Engineer: A phenylalanine on a loop, right after a proline, stands out at this site on a methyltransferase domain-containing protein from Aerococcaceae.

The target sequence is MNEFKNIATIYDRFNDLGLYEEWLTFTLAHLDGPGYKVLDAACGTGYFTRMLAPFTKEIHGFDRDPAMLAANSDSNNEPLMNGQFFQADMLDLKRLASDYDLVTCYADSLCFLVDELSLSCALDQFYQRLVPGGLLLFDVWTPYQLTDYFANFSYHDQDDRGALLWDSQVDASQLRVQHQLNYFEQSVEDPRMYQRLKTTLIERTYPMSTYLTLLQEVGFKSSRIKVTCDFSLDAYSPDQDKTATRWFFACYKEED

The starting design, an 89-residue minibinder, is MSKEEEKDFARAVFFDLVVFLRKNLSKEEMLEILSEAFGGDESKSDAERQEILFEKVVEKFEELSRNVPEEELEDLLKNYKKLMELLNE

In silico complex, binder last:
């Protein structure tokens, strides 16, 4: 119960501030003007959505987790002037219009769909929301990131409100990682006392060939799928699989 | 110009300024500008971050544009000057 309430705040405090500029510059490299209508899937607390909003005609952000959306409305976060935030599940977007020029799904959000059927379903939902000629941008962890980096991953950090312990356990045969996050929040009433807040997150990735197959099955032509690594705009090469931590996919829906 | 037309114009000019910076700066230089607006300081509001971003983009554009032939800047420079006039009103 308490784990749902604290996922958004734990994730925000420790995980994301230094990298969102990289996602922004990557996104802007694929835009040819400010006239895009954008859907930002799994927007979390909306930090990236708000960064992108000034460069778009209209932007919508959604997340499945109500705790993420509650953190989105924090006192420092104003409503979007050119869009909105709402609760939705990326596995079921049929109630949304199909008029987006760009769909984004960043920060390994698709990796939280831990089976191939769910991944296929989400990619299909994104495809269906795009206009002809529209663009899907997303990133996933590489197998190297999971099996090599997360296999030995132990991280800890602190701020003026508490301390985080983050350990990961990897099943390389399934390309699956379990993250254990323990946050020790200092009591307001007694600074010697701490409340332990625990969250377990499960992620999975797949070989490149799996992603390419699923994207083509939902309707993207192979010639319209571009892959890059780690925020680079240079074309993917398989020899990067020994060092790259993220694959980025830029997928254009065919024109009519 | 209506108020909505002014917002659209401002958005378009701002986008074009950022495109110009991306073409004339290294990735590292561009990230530095973005980090000044969005980095590290969670106490800033979204409005404050956008104001800082606008100020840094304008500052860098004015610095770089002095060294670019006016023929390459034509519409961008014209529209930039119009935007600055609108903001002074």
């Amino acid at each position: 119960m308490n784990e749902f309430k604290n996922i958004a705040t734990i994730y925000d405090r420790f995980n994301d501030l230094g990298l969102y500029e990289e996602w922004l510059t990557f996104t802007l490299a694929h835009l040819d003007g400010p006239g895009y209508k954008v859907l930002d899937a799994a927007c979390g607390t909306g930090y990236f959505t708000r960064m992108l909003a000034p460069f778009t005609k209209e932007i919508h952000g959604f997340d499945r987790d109500p705790a993420m959306l509650a953190a989105n409305s924090d006192s420092n976060n104003e409503p979007l002037m050119n869009g909105q935030f709402f609760q939705a599940d990326m596995l079921d977007l049929k109630r949304l219009a199909s008029d987006y020029d760009l769909v984004t799904c960043y920060a390994d959000s698709l990796c939280f769909l831990v089976d191939e059927l769910s991944l296929s379903c989400a990619l299909d939902q994104f495809y269906q929301r795009l206009v002809p000629g529209g663009l899907l941008l997303f990133d996933v962890w590489t197998p190297y990131q999971l099996t090599d980096y997360f296999a030995n991953f132990s991280y800890h950090d602190q701020d003026d409100r508490g301390a985080l312990l983050w350990d990961s356990q990897v099943d390389a045969s399934q390309l699956r990682v379990q993250h254990q996050l323990n946050y020790f929040e200092q009591s307001v009433e007694d600074p010697r006392m701490y409340q332990r807040l625990k969250t377990t997150l499960i992620e999975r990735t797949y070989p490149m060939s799996t992603y390419l197959t699923l994207l083509q099955e939902v309707g993207f032509k192979s010639s319209r799928i571009k892959v890059t690594c780690d925020f680079s705009l240079d074309a993917y090469s398989p020899d990067q699989d020994k060092t790259a931590t993220r694959w980025f996919f830029a997928c254009y829906k065919e024109e009519d | 110009m209506s108020k909505e037309e002014e917002k659209d114009f401002a958005r378009a000019v701002f986008f074009d300024l950022v495109v110009f910076l991306r073409k004339n700066l290294s990735k590292e230089e561009m990230l530095e500008i973005l980090s000044e607006a969005f980095g590290g300081d969670e106490s800033k509001s979204d409005a404050e971050r956008q104001e800082i971003l606008f100020e840094k983009v304008v500052e860098k554009f004015e610095e770089l544009s002095r060294n670019v032939p006016e023929e390459e800047l034509e519409d961008l420079l014209k529209n930039y000057k119009k935007l600055m006039e609108l903001l002074n009103e």

Analyst: That is the target's Phe55, near its loop from Leu31 to Pro34 and the helices carrying Glu21 and Met51. All the structures and binding outcomes here come from computation, not measurement. Each trial is compared with the parent, the best design so far.

Engineer: The first trial changes the binder's phenylalanine 14 to tryptophan and phenylalanine 15 to tyrosine. Both rest on the target's Phe55, and Phe15 also lines its Leu31 to Pro34 loop. Which way does predicted binding move?

Analyst: Sharply downward, so the parent stays. Trp14 and Tyr15 add hydrogen bonds to the target's backbone, but Tyr15 loses Phe55. The larger rings may crowd each other, though neither can be blamed alone.

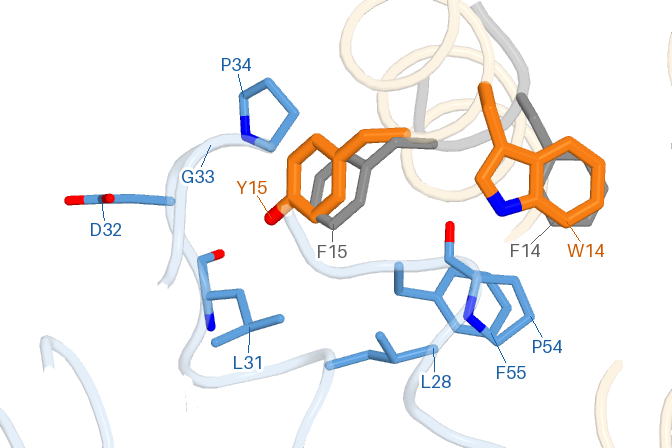
Phenylalanine 14 to tryptophan and phenylalanine 15 to tyrosine near the target's Pro34 and Phe55, with old side chains gray, new ones orange and target residues blue. Only one of the repeated predictions is pictured each time, with dashes for its possible hydrogen bonds; the text follows the consensus of the predictions, so the two can differ.

Engineer: Next come lysine 27 to arginine and phenylalanine 38 to isoleucine. Lys27 forms a salt bridge with the target's Glu22, while Phe38 lies against Met51 and makes a backbone hydrogen bond to Tyr47. Is the binder likely to be stickier?

Analyst: No, likely far less sticky, and the pair is dropped. The same contacts persist, so they don't explain it. Perhaps a branched isoleucine fills the space less well than a flat ring.

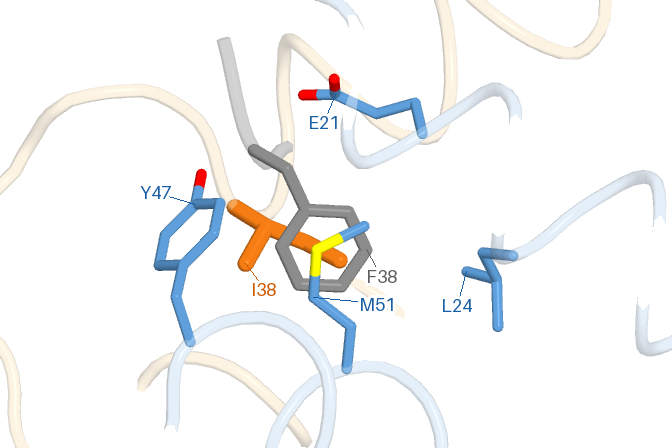
Phenylalanine 38 to isoleucine beside the target's Tyr47 and Met51.

Engineer: Leucine 34, on the binder's second helix, nestles against the target's Glu21 and Leu24. Does leucine 34 to arginine impair binding?

Analyst: Yes, predicted binding is badly impaired, so leucine stays. Arg34 gains a salt bridge with Glu21 and a hydrogen bond to Thr25, while the binder's Asp46 loses its bridge to Arg50. Putting a charge against the greasy Leu24 probably costs more than the new bonds repay.

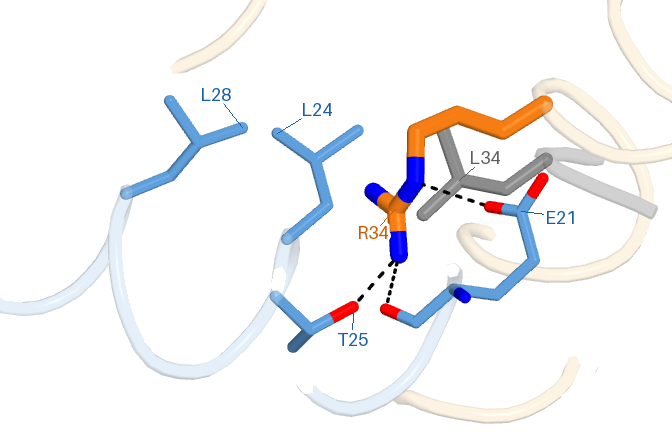
Leucine 34 to arginine among the target's Glu21, Leu24 and Thr25.

Engineer: Take arginine 11 to alanine with isoleucine 52 to lysine. Arg11 touches the target's Pro34 and hydrogen-bonds to the Thr56 backbone, while Ile52 has no lasting contact. Would this compromise the hold?

Analyst: Unlikely; the predicted hold is about the same, and the parent stands. Ala11 still meets Pro34 without the hydrogen bond, and Lys52 stays clear of the target. That arginine's bond seems dispensable.

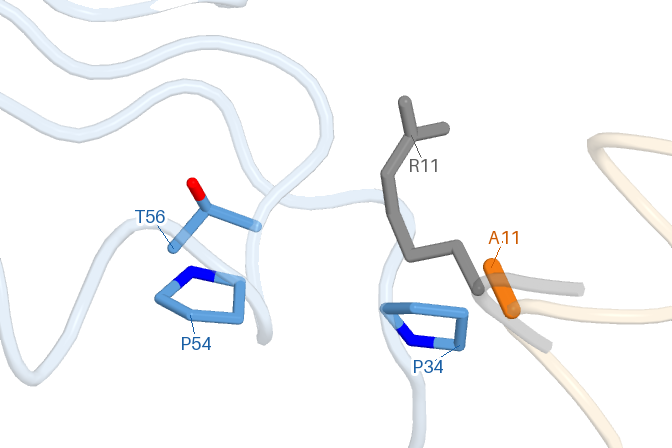
Arginine 11 to alanine near the target's Pro34 and Thr56.

Engineer: Now phenylalanine 15 to glutamate, with alanine 47 to lysine. Phe15 spans the target's loop and Phe55, whereas Ala47 only grazes Glu78. Is binding preserved?

Analyst: No, it's predicted to be greatly reduced, and both are discarded. No reliable bound arrangement emerges, so new contacts can't be described. A carboxylate plausibly suits that largely nonpolar patch poorly, but Lys47 may contribute.

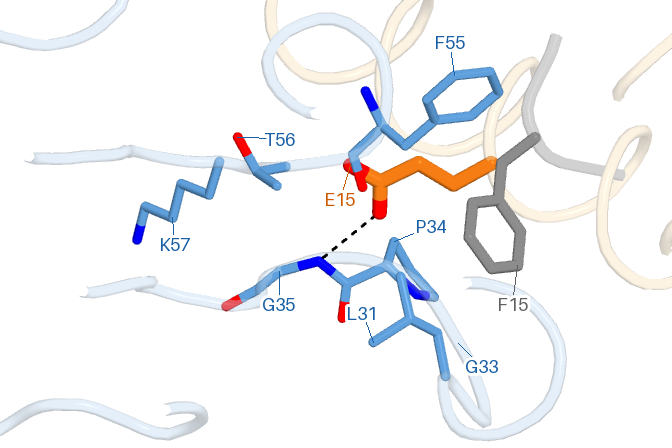
Phenylalanine 15 to glutamate, with the target's Gly33, Pro34 and Phe55.

Engineer: In which direction do lysine 7 to arginine and serine 43 to glutamine push binding? Lys7 has no stable partner, and Ser43, in a binder loop, brushes the target's Asn76.

Analyst: Nowhere much, by prediction, so neither is kept. Arg7 finds no partner either, and Gln43 just skims Ser75. Both seem too peripheral to matter.

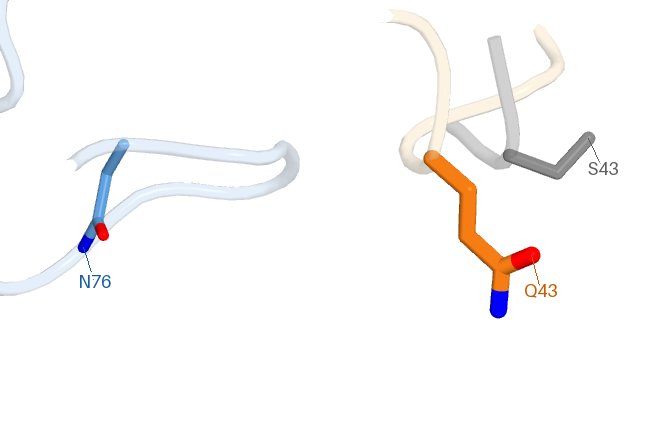
Serine 43 to glutamine near the target's Asn76.

Engineer: Alanine 12, on the binder's first helix, hardly reaches the target's Pro34. Is alanine 12 to glutamine likely to make it stickier?

Analyst: Yes, it's predicted to be stickier, and this becomes the parent. Gln12 now settles against Pro34. Its longer side chain probably covers proline surface that a methyl group leaves exposed.

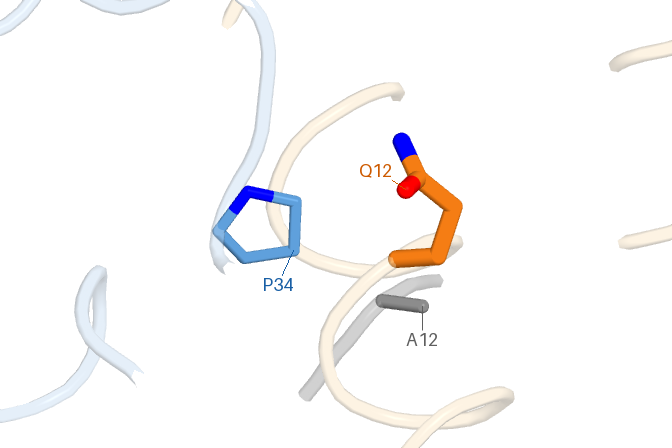
Alanine 12 to glutamine beside the target's Pro34.

Engineer: The binder's Leu31 lies on the target's Glu21 and Glu22, and its Leu34 on Glu21 and Leu24. Do leucine 31 to alanine and leucine 34 to proline impair binding?

Analyst: Yes, severely in the model, so both leucines remain. Ala31 scarcely reaches Glu21, and the binder's new proline trades Leu24 for Met51. The binder's Arg49 also ends up near the target's like-charged Arg50. Lost packing and a helix distorted by proline are both plausible causes.

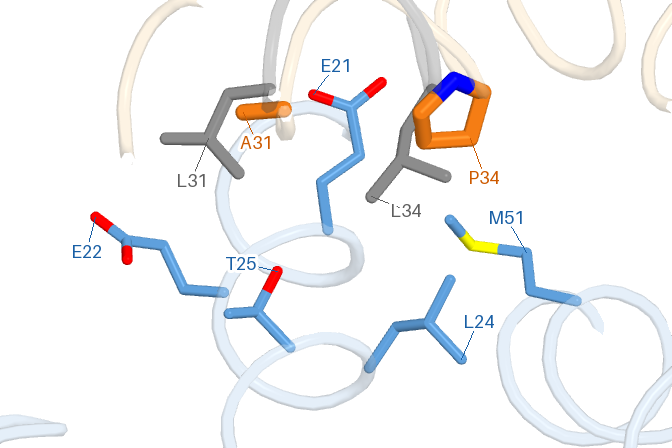
Leucine 31 to alanine and leucine 34 to proline facing the target's Glu21, Glu22, Leu24 and Met51.

Engineer: Consider arginine 11 to glutamine with lysine 27 to asparagine. In this parent Arg11 simply leans on the target's Pro34, and Lys27 pairs with Glu22. Would the hold be compromised?

Analyst: Unlikely; it's expected to tighten, and both carry forward. Gln11 keeps Pro34 and hydrogen-bonds to the backbone of Pro54 and Thr56, while Asn27 gives up the salt bridge. The amide may fit those backbone groups well, but the credit can't be divided.

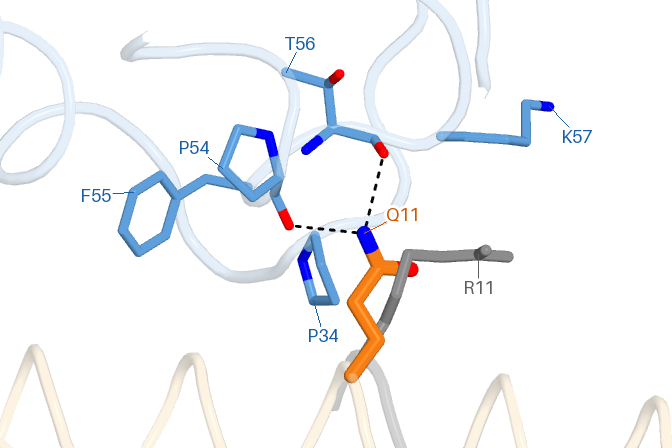
Arginine 11 to glutamine near the target's Pro34, Pro54 and Thr56.

Engineer: Then arginine 22 to methionine with serine 35 to arginine. Arg22 contacts the target's Ala29, and Ser35 makes only glancing contact with Glu21. Is binding preserved?

Analyst: Preserved and improved, the predictions say, making this the parent. Met22 lies across Thr25, Leu28 and Ala29, and Arg35 presses against Glu21. A flexible nonpolar chain should suit that helix face, and a positive charge the acidic neighborhood. Either or both could be responsible.

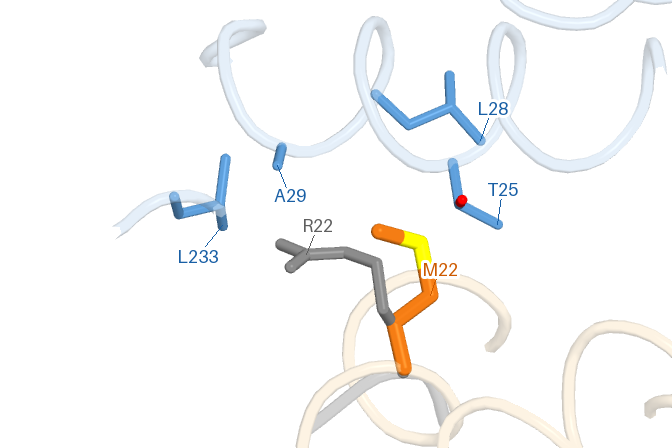
Arginine 22 to methionine against the target's Thr25, Leu28 and Ala29.

Engineer: Which way do phenylalanine 15 to tyrosine and aspartate 46 to tryptophan push binding? Phe15 still covers the target's loop and Phe55, and Asp46, on the third helix, forms a salt bridge with Arg50.

Analyst: Predicted binding stays about level, and the parent is retained. Tyr15 keeps Phe55 this time and hydrogen-bonds to the backbone of the target's Leu31 and Gly33. Trp46 exchanges the bridge for packing on Tyr47, Arg50, Met51 and Glu78. Tyrosine may be tolerable without Trp14 beside it, or Trp46 may offset a loss.

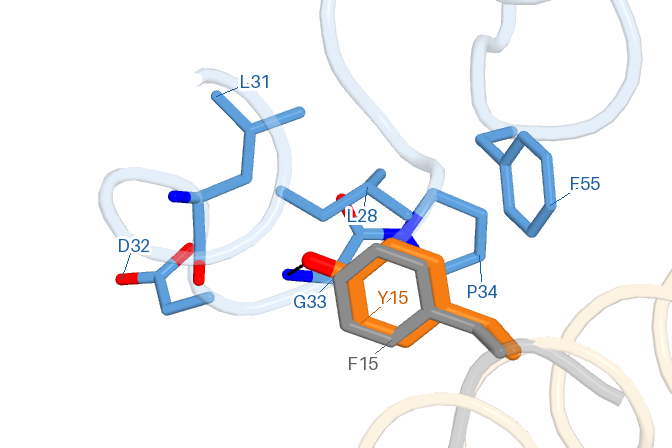
Phenylalanine 15 to tyrosine beside the target's Leu31, Gly33, Pro34 and Phe55.

Engineer: What about phenylalanine 15 to glutamine with leucine 31 to serine? That replaces the ring on the target's loop and the side chain on its Glu21 and Glu22. Likely stickier?

Analyst: No, likely much less sticky, and neither is adopted. The model can't place this variant with confidence. Making both patches polar probably removes too much nonpolar packing, though their shares are unknown.

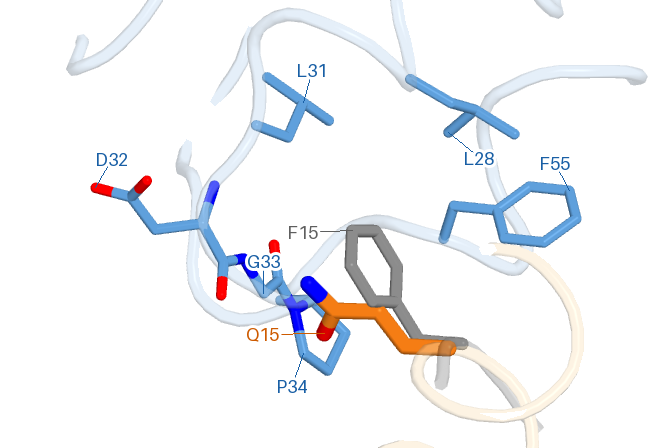
Phenylalanine 15 to glutamine, with the variant laid onto the parent's pose near the target's Pro34 and Phe55.

Engineer: Does phenylalanine 15 to leucine, on its own, impair binding? It swaps the ring between the target's loop and Phe55 for another hydrophobic group.

Analyst: Yes, the predicted loss is large, so phenylalanine stays. Leu15 holds Gly33 and Pro34 but loses the target's Leu31, Asp32 and Phe55. Hydrophobicity alone appears insufficient; spanning this patch seems to take an aromatic ring.

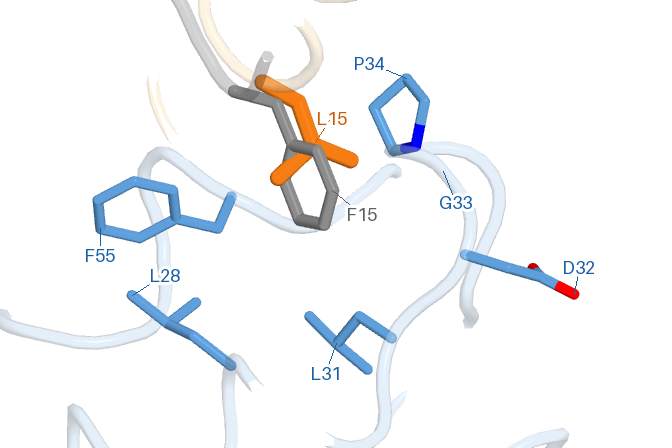
Leucine replacing phenylalanine 15 near the target's Leu31, Gly33, Pro34 and Phe55.

Engineer: The binder's Gln50 sits against the target's Pro54. Would glutamine 50 to alanine compromise the hold?

Analyst: Unlikely; the computed hold hardly changes, and the parent stands. Ala50 has no persistent contact, which suggests that this glutamine's packing contributes little.

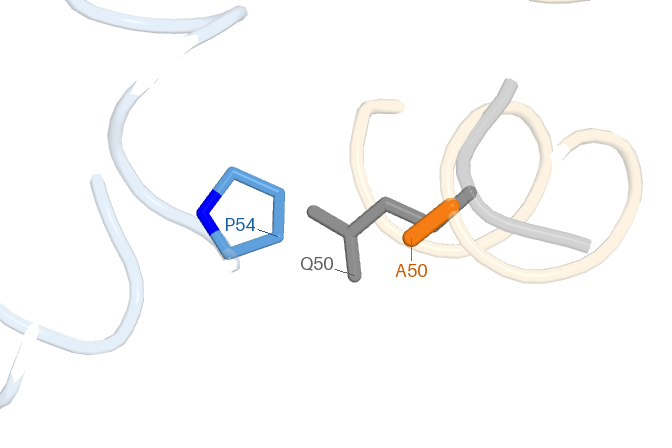
Glutamine 50 to alanine beside the target's Pro54.

Engineer: Is binding preserved with glutamine 11 to arginine and methionine 22 to arginine? Gln11 touches the target's Pro34 and bonds to the Pro54 and Thr56 backbone, and Met22 covers Thr25, Leu28 and Ala29.

Analyst: No, predicted binding is reduced, so the parent stays. Arg11 keeps only Pro34, and Arg22 loses Thr25. This suggests that at least one of Gln11 and Met22 helps, without showing which.

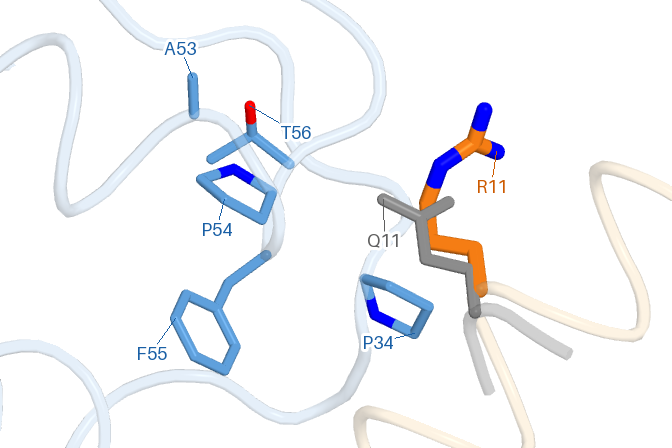
Glutamine 11 to arginine near the target's Pro34, Pro54 and Thr56.

Engineer: Glu42, in a binder loop, lies against the target's Tyr47 and hydrogen-bonds to it. Where does glutamate 42 to tyrosine push binding?

Analyst: It stays roughly put in the prediction, so the substitution isn't kept. Tyr42 contacts Leu17, Thr45, Tyr47 and Ser73, with a hydrogen bond to Thr45. The added surface may merely compensate for the lost bond to Tyr47.

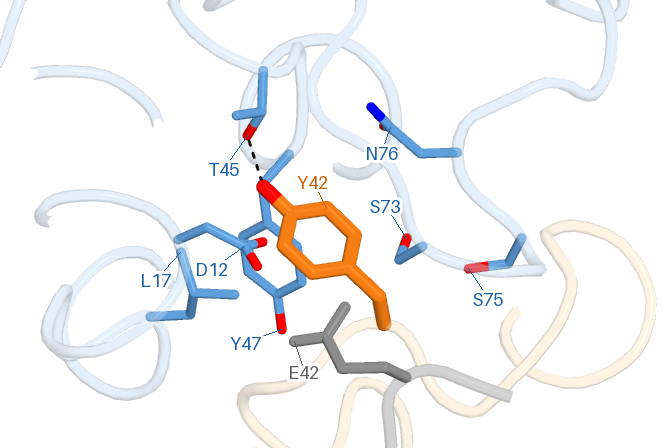
Glutamate 42 to tyrosine among the target's Leu17, Thr45, Tyr47 and Ser73.

Engineer: Which design comes out best overall?

Analyst: The one carrying Gln11, Gln12, Met22, Asn27 and Arg35. It is predicted to bind far better than the start, with a confidently modelled interface.

Its sequence is MSKEEEKDFAQQVFFDLVVFLMKNLSNEEMLEILREAFGGDESKSDAERQEILFEKVVEKFEELSRNVPEEELEDLLKNYKKLMELLNE

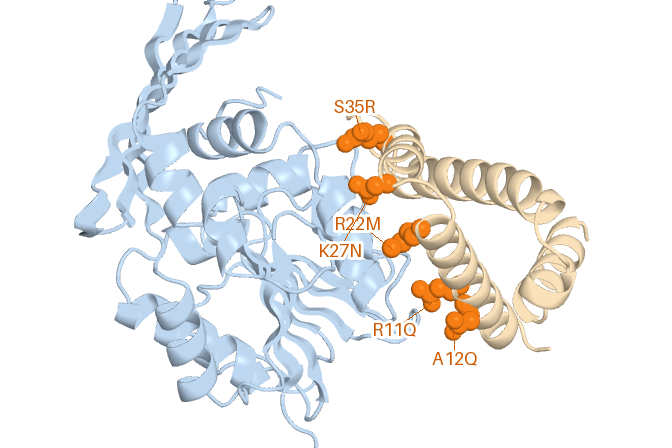
The whole final complex, with the target pale blue, the binder pale orange and side chains that differ from the start as orange spheres.

Engineer: So what does this target want from a binder?

Analyst: The predictions favor an aromatic ring at binder position 15, with phenylalanine the best supported, spanning the target's Leu31 to Pro34 loop and Phe55. The binder's Phe14, Val18 and Leu53 also surround Phe55. On the second helix they favor leucine at 34 against the target's Leu24 and, on evidence from paired substitutions only, Leu31 and Phe38.

Around that core, they favor glutamine at 12 on the target's Pro34. Glutamine at 11 for backbone hydrogen bonds, methionine at 22 on the nonpolar helix face and arginine at 35 beside Glu21 look useful too, though none is isolated. Binder positions 7, 42, 43, 50 and 52 appear tolerant.

They argue against nonaromatic residues at 15, arginine or proline at 34, and trading close nonpolar packing for extra hydrogen bonds or salt bridges.